User: The target is the ferric nitrobindin-like protein from Beutenbergia cavernae.

Target sequence: MTFAIPDDLAPEVYPLAWLLGRWRGPGFLAYPDIPERPVVVETEFTHDGGPYLAYASTTWLLDGELAGLDRPFDPEALAAGQLWAAESGYWRPVVGGPRRSAFGVVQEGSDTRTEPGGAEPDPAGRRAPSTEVEVLLAEPSGHVSVFVGSVRGPRIDLATDLVARTSTAAEVTAATRMYGLVQGDLMWATDLAAFGHEMQSYSSGRLARMA

Starting minibinder: MDEERFLAELQEIGREFSESPGSRRIRFLFASVMLFAYLKGKRYSEEEREEILSRLREKFREASERSSPEERFRVLRELKEGFRNDEDDLDFL

A model of the two together, with the target as the first chain:
Amino acid sequence: MTFAIPDDLAPEVYPLAWLLGRWRGPGFLAYPDIPERPVVVETEFTHDGGPYLAYASTTWLLDGELAGLDRPFDPEALAAGQLWAAESGYWRPVVGGPRRSAFGVVQEGSDTRTEPGGAEPDPAGRRAPSTEVEVLLAEPSGHVSVFVGSVRGPRIDLATDLVARTSTAAEVTAATRMYGLVQGDLMWATDLAAFGHEMQSYSSGRLARMA
Amino acid sequence: MDEERFLAELQEIGREFSESPGSRRIRFLFASVMLFAYLKGKRYSEEEREEILSRLREKFREASERSSPEERFRVLRELKEGFRNDEDDLDFL
Repeated sequence: MTFAIPDDLAPEVYPLAWLLGRWRGPGFLAYPDIPERPVVVETEFTHDGGPYLAYASTTWLLDGELAGLDRPFDPEALAAGQLWAAESGYWRPVVGGPRRSAFGVVQEGSDTRTEPGGAEPDPAGRRAPSTEVEVLLAEPSGHVSVFVGSVRGPRIDLATDLVARTSTAAEVTAATRMYGLVQGDLMWATDLAAFGHEMQSYSSGRLARMA
Repeated sequence: MDEERFLAELQEIGREFSESPGSRRIRFLFASVMLFAYLKGKRYSEEEREEILSRLREKFREASERSSPEERFRVLRELKEGFRNDEDDLDFL
């Protein structure tokens, strides 16, 4: 692990700090009536010092073939074709201390001068406490979603609490997501309930950290 | 075996399983199984990781002998859910 927590990062997001930066890599998707398609994904997590991370992710159909998700792969060589999906929003931890407002901060006893130390997160998550996380997403496809879940070490589990959609948006009713660090890569798996189908596997991928 | 070797063995199993005739949905679903198995397996001893791999190879061999794409898919779904479970429990293998 070669990154360090930025000095100006809010302590509330320390359990998510390993997400910070830009990520790119291959994936696959498939669903009933959607044949398996290789994709390339770019994802970015940023911060402004508030108790949340800003998030954006874009998925394109891969222009080319993909044998699998194993290394080696060159994330920059993956050619993006047709746009498939995009989303952006915020990841916000739910902590037991004084709560910050959506756009303001009321802090009691919090101290940003304390460095979290050089210790790495427990990759297995067996000893790490679980921190509740809420994720707020908007998608150009016409969906707005609230995910709830948790982070424990290198593992994040999310499920939709609410999916709202416009009258012209595709019929998506629920989703789950899992993210994990695998030897420095961010892997993910998504399940989807859509188009009258019950929750089932939809996509997975492996993202390399970009320089 | 250590974590690096454990991941390499998981990936080899995936390649072997994917080379069999079957559902076009196998590759991405196995990627999910690999992710969950790797993350769960890191919580176990080096000896237990070898047992996890041994049991996985047996389950995949049995699924491949059935030749049904639906049976292979069902096995992968069951494994994914078992490995997703955050408890220290391997009874699903």

All structures and outcomes here are computed, not measured.

The first trial makes L35Y, L39F and E81R in the binder. Both leucines touch target M178, and E81 sits near target D191. Would binding change?

Expert: Yes, it is predicted to be far weaker, with no reliable pose. The aromatic rings may crowd the target's strands. The starting design remains the template for further mutations.

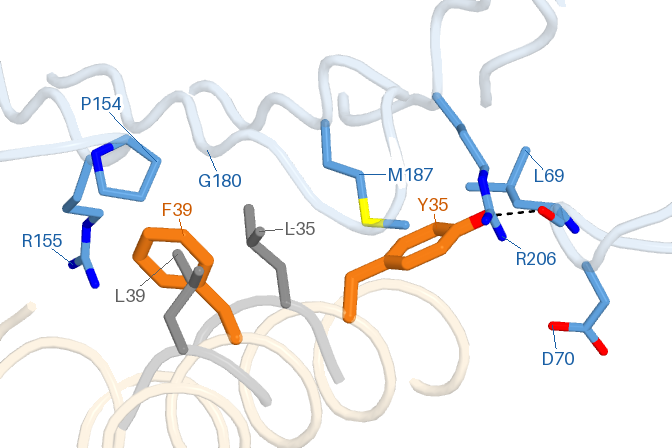
L35Y and L39F, with old side chains gray, new ones orange, and target residues, including R155 and M187, blue. Throughout, dashed lines are the polar contacts of just the one model drawn; the text counts only contacts that most of the models share.

User: Would F28Y, M34V, L35Y and R43Y improve the template? In helix 2, F28 lies against target S201–S203, M34 and L35 meet target M187, and R43 grazes target R126.

Expert: No, a large setback is predicted. No dependable pose emerges to show which mutation is responsible.

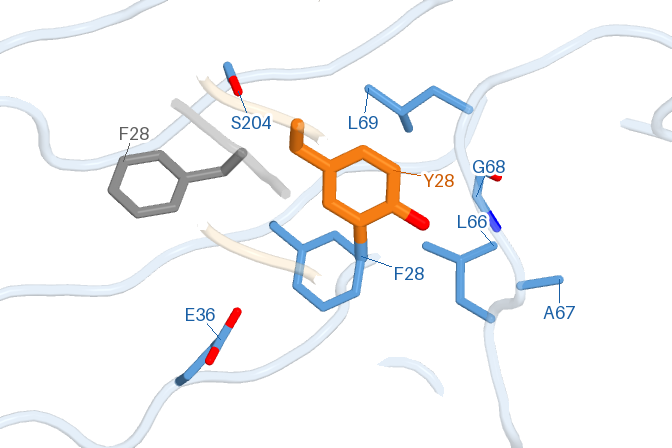
Binder F28Y with target F28, E36 and S204.

User: Is a variant with Q11E, Y44F, S54R and R77E worth synthesizing for tighter binding? Only Q11 has a steady contact, with target D70.

Expert: Yes, likely: predicted binding improves greatly, making this the template. E11 forms a salt bridge with target R206, F44 meets target R126, and E77 hydrogen-bonds to target S201, while R54 makes no lasting contact. The bridge may outweigh repulsion from D70, though no mutation is isolated.

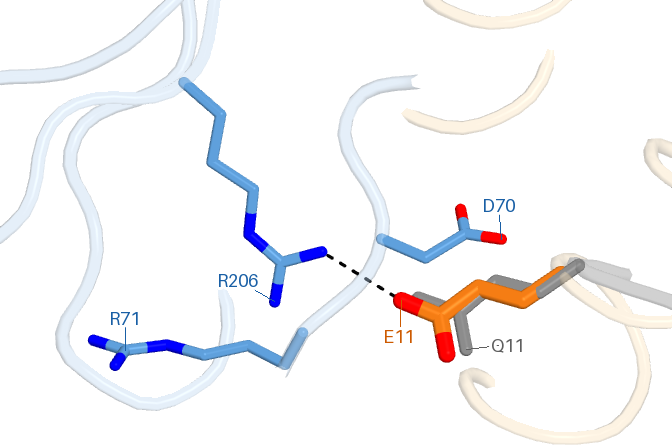
Q11E with target D70, R71 and R206.

User: Are R24N, L39E and R43Q bad news? R24 contacts target E36 and E65, L39 target R155 and M178, and R43 target R126.

Expert: Yes, predicted binding weakens. N24 and Q43 hardly reach the target. E39 hydrogen-bonds to the backbone of target L181, but putting charge against methionine is probably costly.

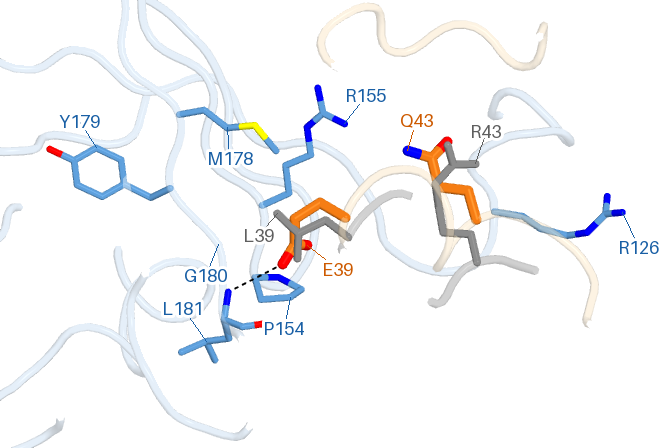
L39E and R43Q with target R126, M178 and L181.

User: Would R24L, A31F, S32I and L39F alter binding? R24 pairs with target E65, A31 touches target L69, S32 skims target A189, and L39 rests on target M178.

Expert: Yes, it should be much weaker, and the model cannot place the binder confidently. Helix 2 may lack room for the added bulk.

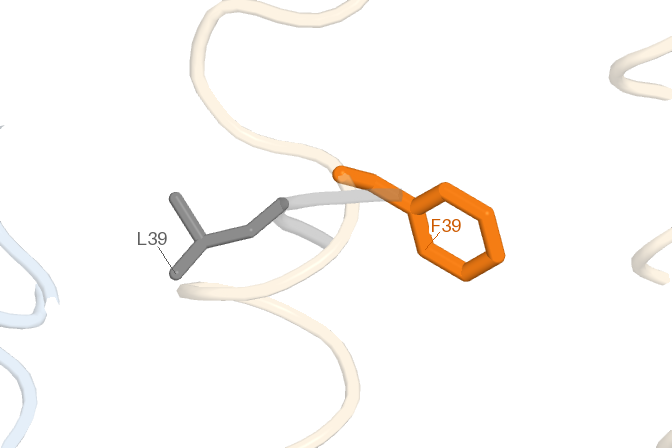
L39F, with the old binder overlaid on the new pose and no target residue within drawing distance.

User: Would E4N, F36R and R43K be an upgrade? E4 brushes target Q183, F36 lies on target M178, and R43 contacts target R126.

Expert: No, a predicted setback. N4 hydrogen-bonds to Q183, but K43 nearly loses R126. R36 keeps M178 while sitting near target R155, where like charges may repel.

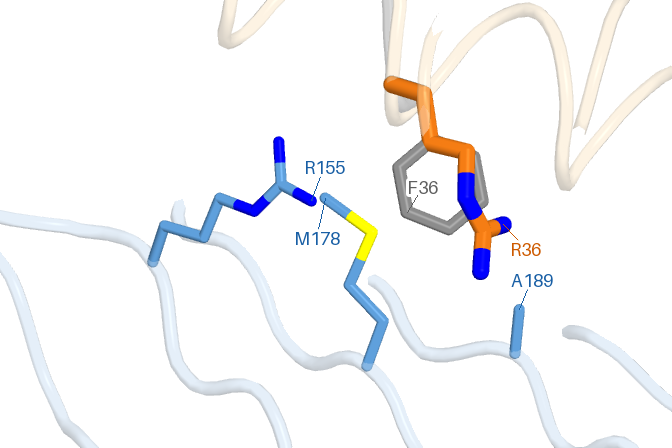
F36R with target R155, M178 and A189.

User: Are R24G, F28Q and D88Q worth making? R24 holds target E36 and E65, F28 covers target S201–S204, and D88 pairs with target R126.

Expert: Probably, for a slight predicted gain, and this becomes the template. G24 and Q88 give up salt bridges, while Q28 adds hydrogen bonds to target S201 and the S203 backbone. An amide may suit this serine-rich strand.

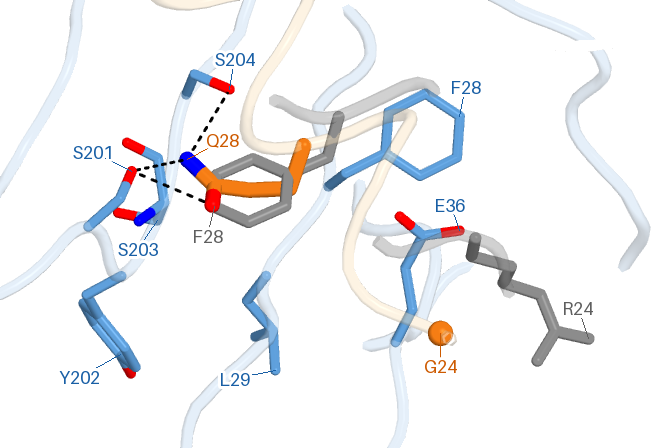
F28Q and R24G with target E36, S201 and S203.

User: Do E3T, F36R, E77N and E87H hurt? F36 sits against target M178 and A189, E3 and E77 graze target Q183 and S201 respectively, and E87 has no steady partner.

Expert: Yes, predicted binding falls sharply, leaving no trustworthy pose. Arginine may again be a poor match for the nonpolar patch.

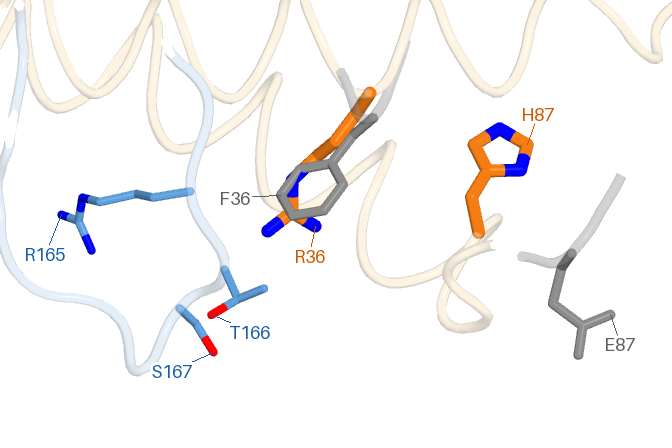
F36R and E87H with target R165, T166 and S167, the old binder overlaid on the new pose.

User: Would E3D, G24R, R27I and L29F make a difference? R27 bonds to target E36 and L66, while the others lightly touch target Q183, E36 and S201, respectively.

Expert: Yes, modelled binding is far weaker. R24 regains target E65 and F29 leans on S201, but I27 keeps only target F28, and binder R25 loses hydrogen bonds to target Q200 and S201. Those losses may dominate.

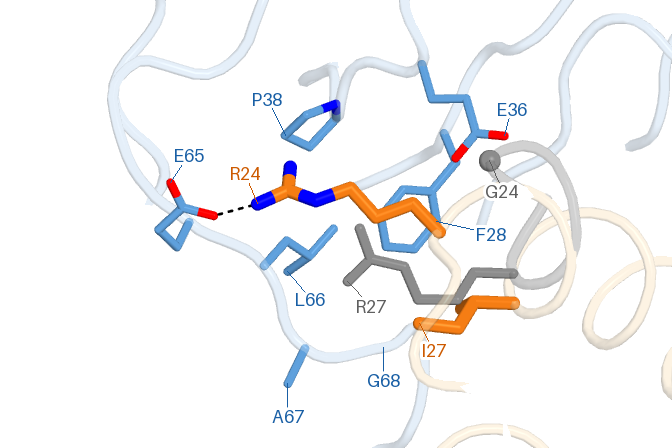
R27I and G24R with target F28, E36 and E65.

User: Would A31L, S32E, L35Y and D86N improve things? A31 and S32 skim target S204, L35 nestles against target M178, M187 and W188, and D86 pairs with target R155.

Expert: No, a major setback is predicted. L31 meets target L69, Y35 leaves M178 and W188 for target V182 and R206, and N86 loses the salt bridge. E32 approaches target D191, probably adding repulsion.

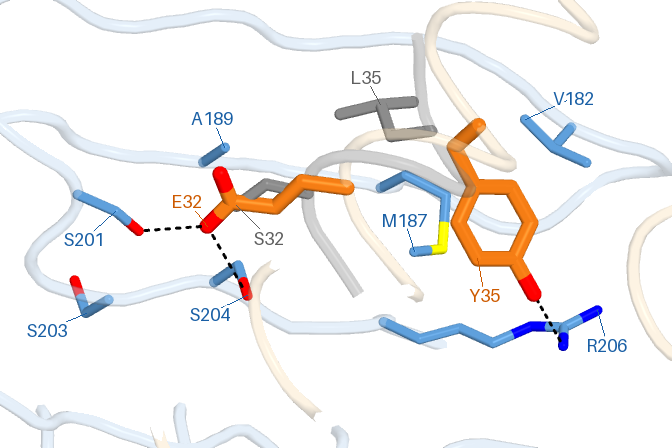
L35Y and S32E with target M187, S204 and R206.

User: Do Q28Y, L35Y, R43D and Q88D merit synthesis? Q28 bonds to target S201 and S203, L35 touches target M178, R43 rests on target R126, and Q88 grazes it.

Expert: Probably not; predicted binding is about unchanged, so the template stays. The pose shifts, with Y28 reaching target L66 and L69, Y35 target R206, and both aspartates target R127. New salt bridges from D88 may offset those lost by binder E11 and R15.

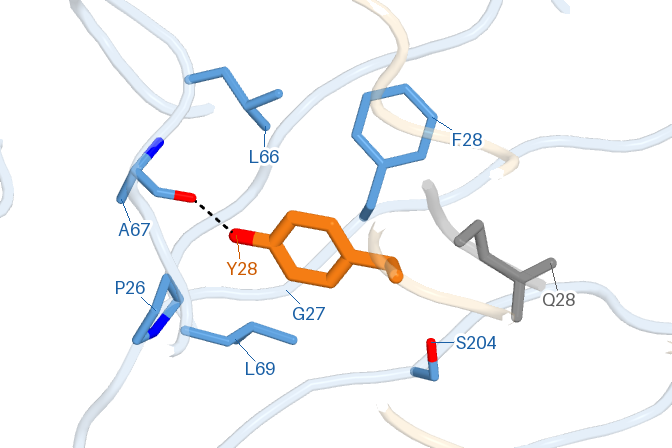
Q28Y with target F28, L66 and L69.

User: Are E4D, R27I and R43K bad for binding? E4 brushes target Q183, R27 pairs with target E36, and R43 contacts target G125 and R126.

Expert: No, they are predicted to help slightly, giving a new template. D4 hydrogen-bonds to Q183, K43 scarcely touches R126, and I27 lies against target F28 and the A67–L69 loop. That packing, absent in the earlier R27I trial, may compensate for the lost salt bridge.

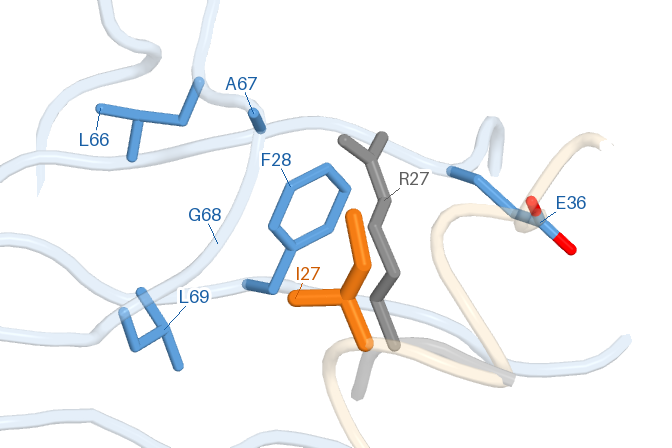
R27I with target F28, A67, G68 and L69.

User: Would E11D, A31Y and E77K change binding? E11 contacts target D70 and R206, A31 skims target L69, and E77 grazes target S201.

Expert: Yes, it is expected to weaken. D11 keeps the R206 bridge, K77 loses contact, and Y31 presses on target L69 and S204. Its bulk may dislodge neighbours, since binder M34 loses target M187.

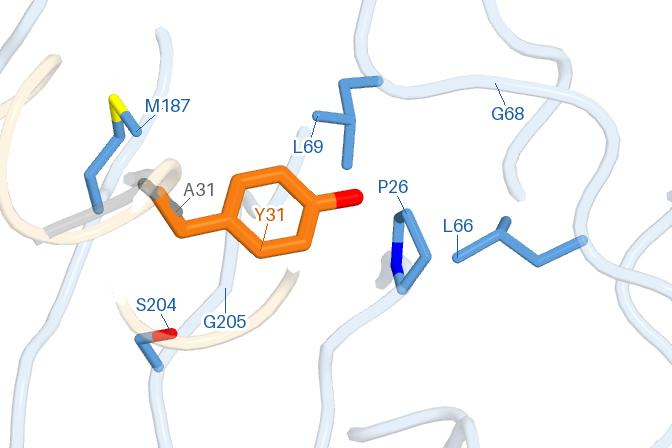
A31Y with target L69, M187 and S204.

User: Would E3D, G14A, I26R and F36R beat the template? Only F36 has steady contacts, with target M178 and A189.

Expert: No, the prediction is much worse. R36 keeps M178 but loses A189, while the others make little or no contact. Losing the ring probably matters, but the contacts don't explain so large a drop.

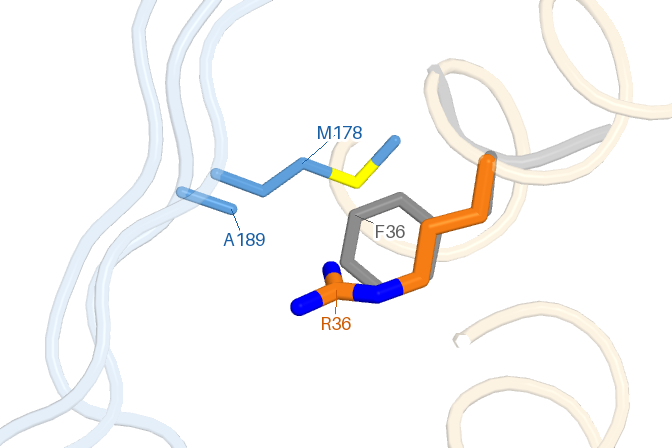
F36R with target M178 and A189.

User: Is a variant with G24I, Q28Y and Q88D worth making? The backbones of G24 and Q28 bond to target E36 and S204 respectively, and Q88 brushes target R126.

Expert: No, it is predicted to bind far worse, without a credible pose. Larger residues at 24 and 28 may not fit together.

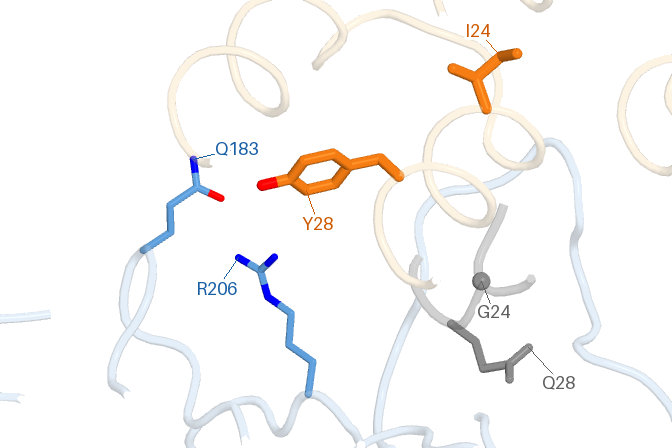
Q28Y and G24I with target Q183 and R206, the old binder overlaid on the new pose.

User: Are R25K, I27F and E77K bad news? R25 contacts target A30 and E36, I27 target F28 and A67–L69, and E77 just reaches target S201.

Expert: Yes, computed binding drops steeply, and the binder's placement is uncertain. A rigid ring at 27 might fit poorly, but there are no contacts to check.

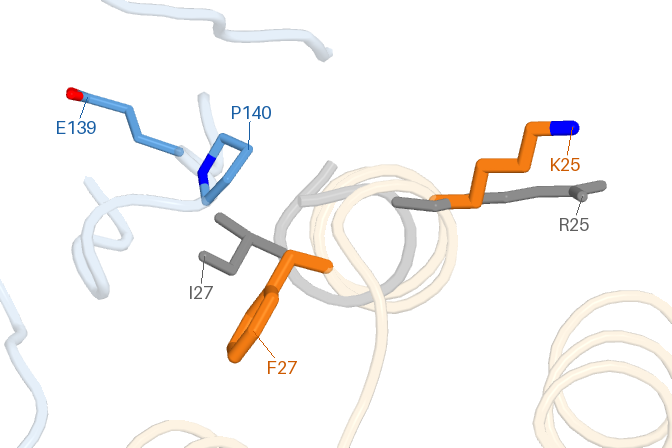
I27F and R25K with target E139 and P140, the old binder overlaid on the new pose.

User: Would E11W, L29H and Q88K affect binding? E11 pairs with target R206, while L29 and Q88 graze target S201 and R126 respectively.

Expert: Yes, predicted binding is weaker. W11 lies on target L69 and D70, H29 meets S201, and K88 has no steady partner. Losing the R206 salt bridge is a plausible cause.

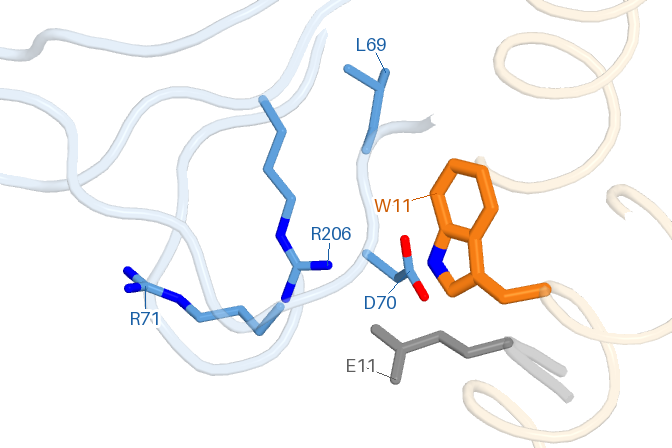
E11W with target L69, D70 and R206.

User: Which design is best overall, and what does this target want?

Expert: The template from the twelfth trial, predicted to bind far better than the start, with a confidently modelled interface. It carries E4D, Q11E, R24G, R27I, F28Q, R43K, Y44F, S54R, R77E and D88Q.

Final sequence: MDEDRFLAELEEIGREFSESPGSGRIIQLFASVMLFAYLKGKKFSEEEREEILRRLREKFREASERSSPEERFRVLEELKEGFRNDEQDLDFL

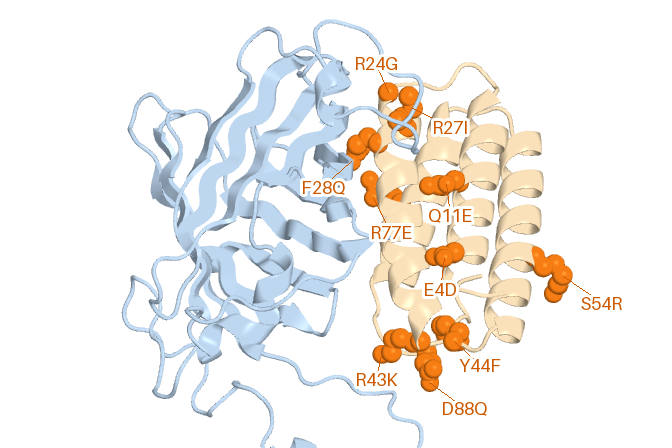
The final complex, target pale blue and binder pale orange, with side chains that differ from the start as orange spheres.

Mutations always come in groups here, so single-position preferences are inferences. The predictions favor a hydrophobic face on binder helix 2, with M34, L35, F36, Y38 and L39 covering the target's strands around M178, V182 and M187. Earlier in that helix, they favor small residues at 24 and 31, isoleucine at 27 when it reaches the target's loop, and glutamine at 28.

Around this core, they favor complementary charges: binder E11 with target R206, R15 with target D70, K80 and R84 with target D191, and D86 with target R155. Glutamate at 77 also looks worth keeping, despite its light contact.

They disfavor arginine at binder position 36, bulk at 31, and phenylalanine or glutamate at 39. Variants with tyrosine at 35 at best break even, in a shifted pose, so leucine is the favored choice there.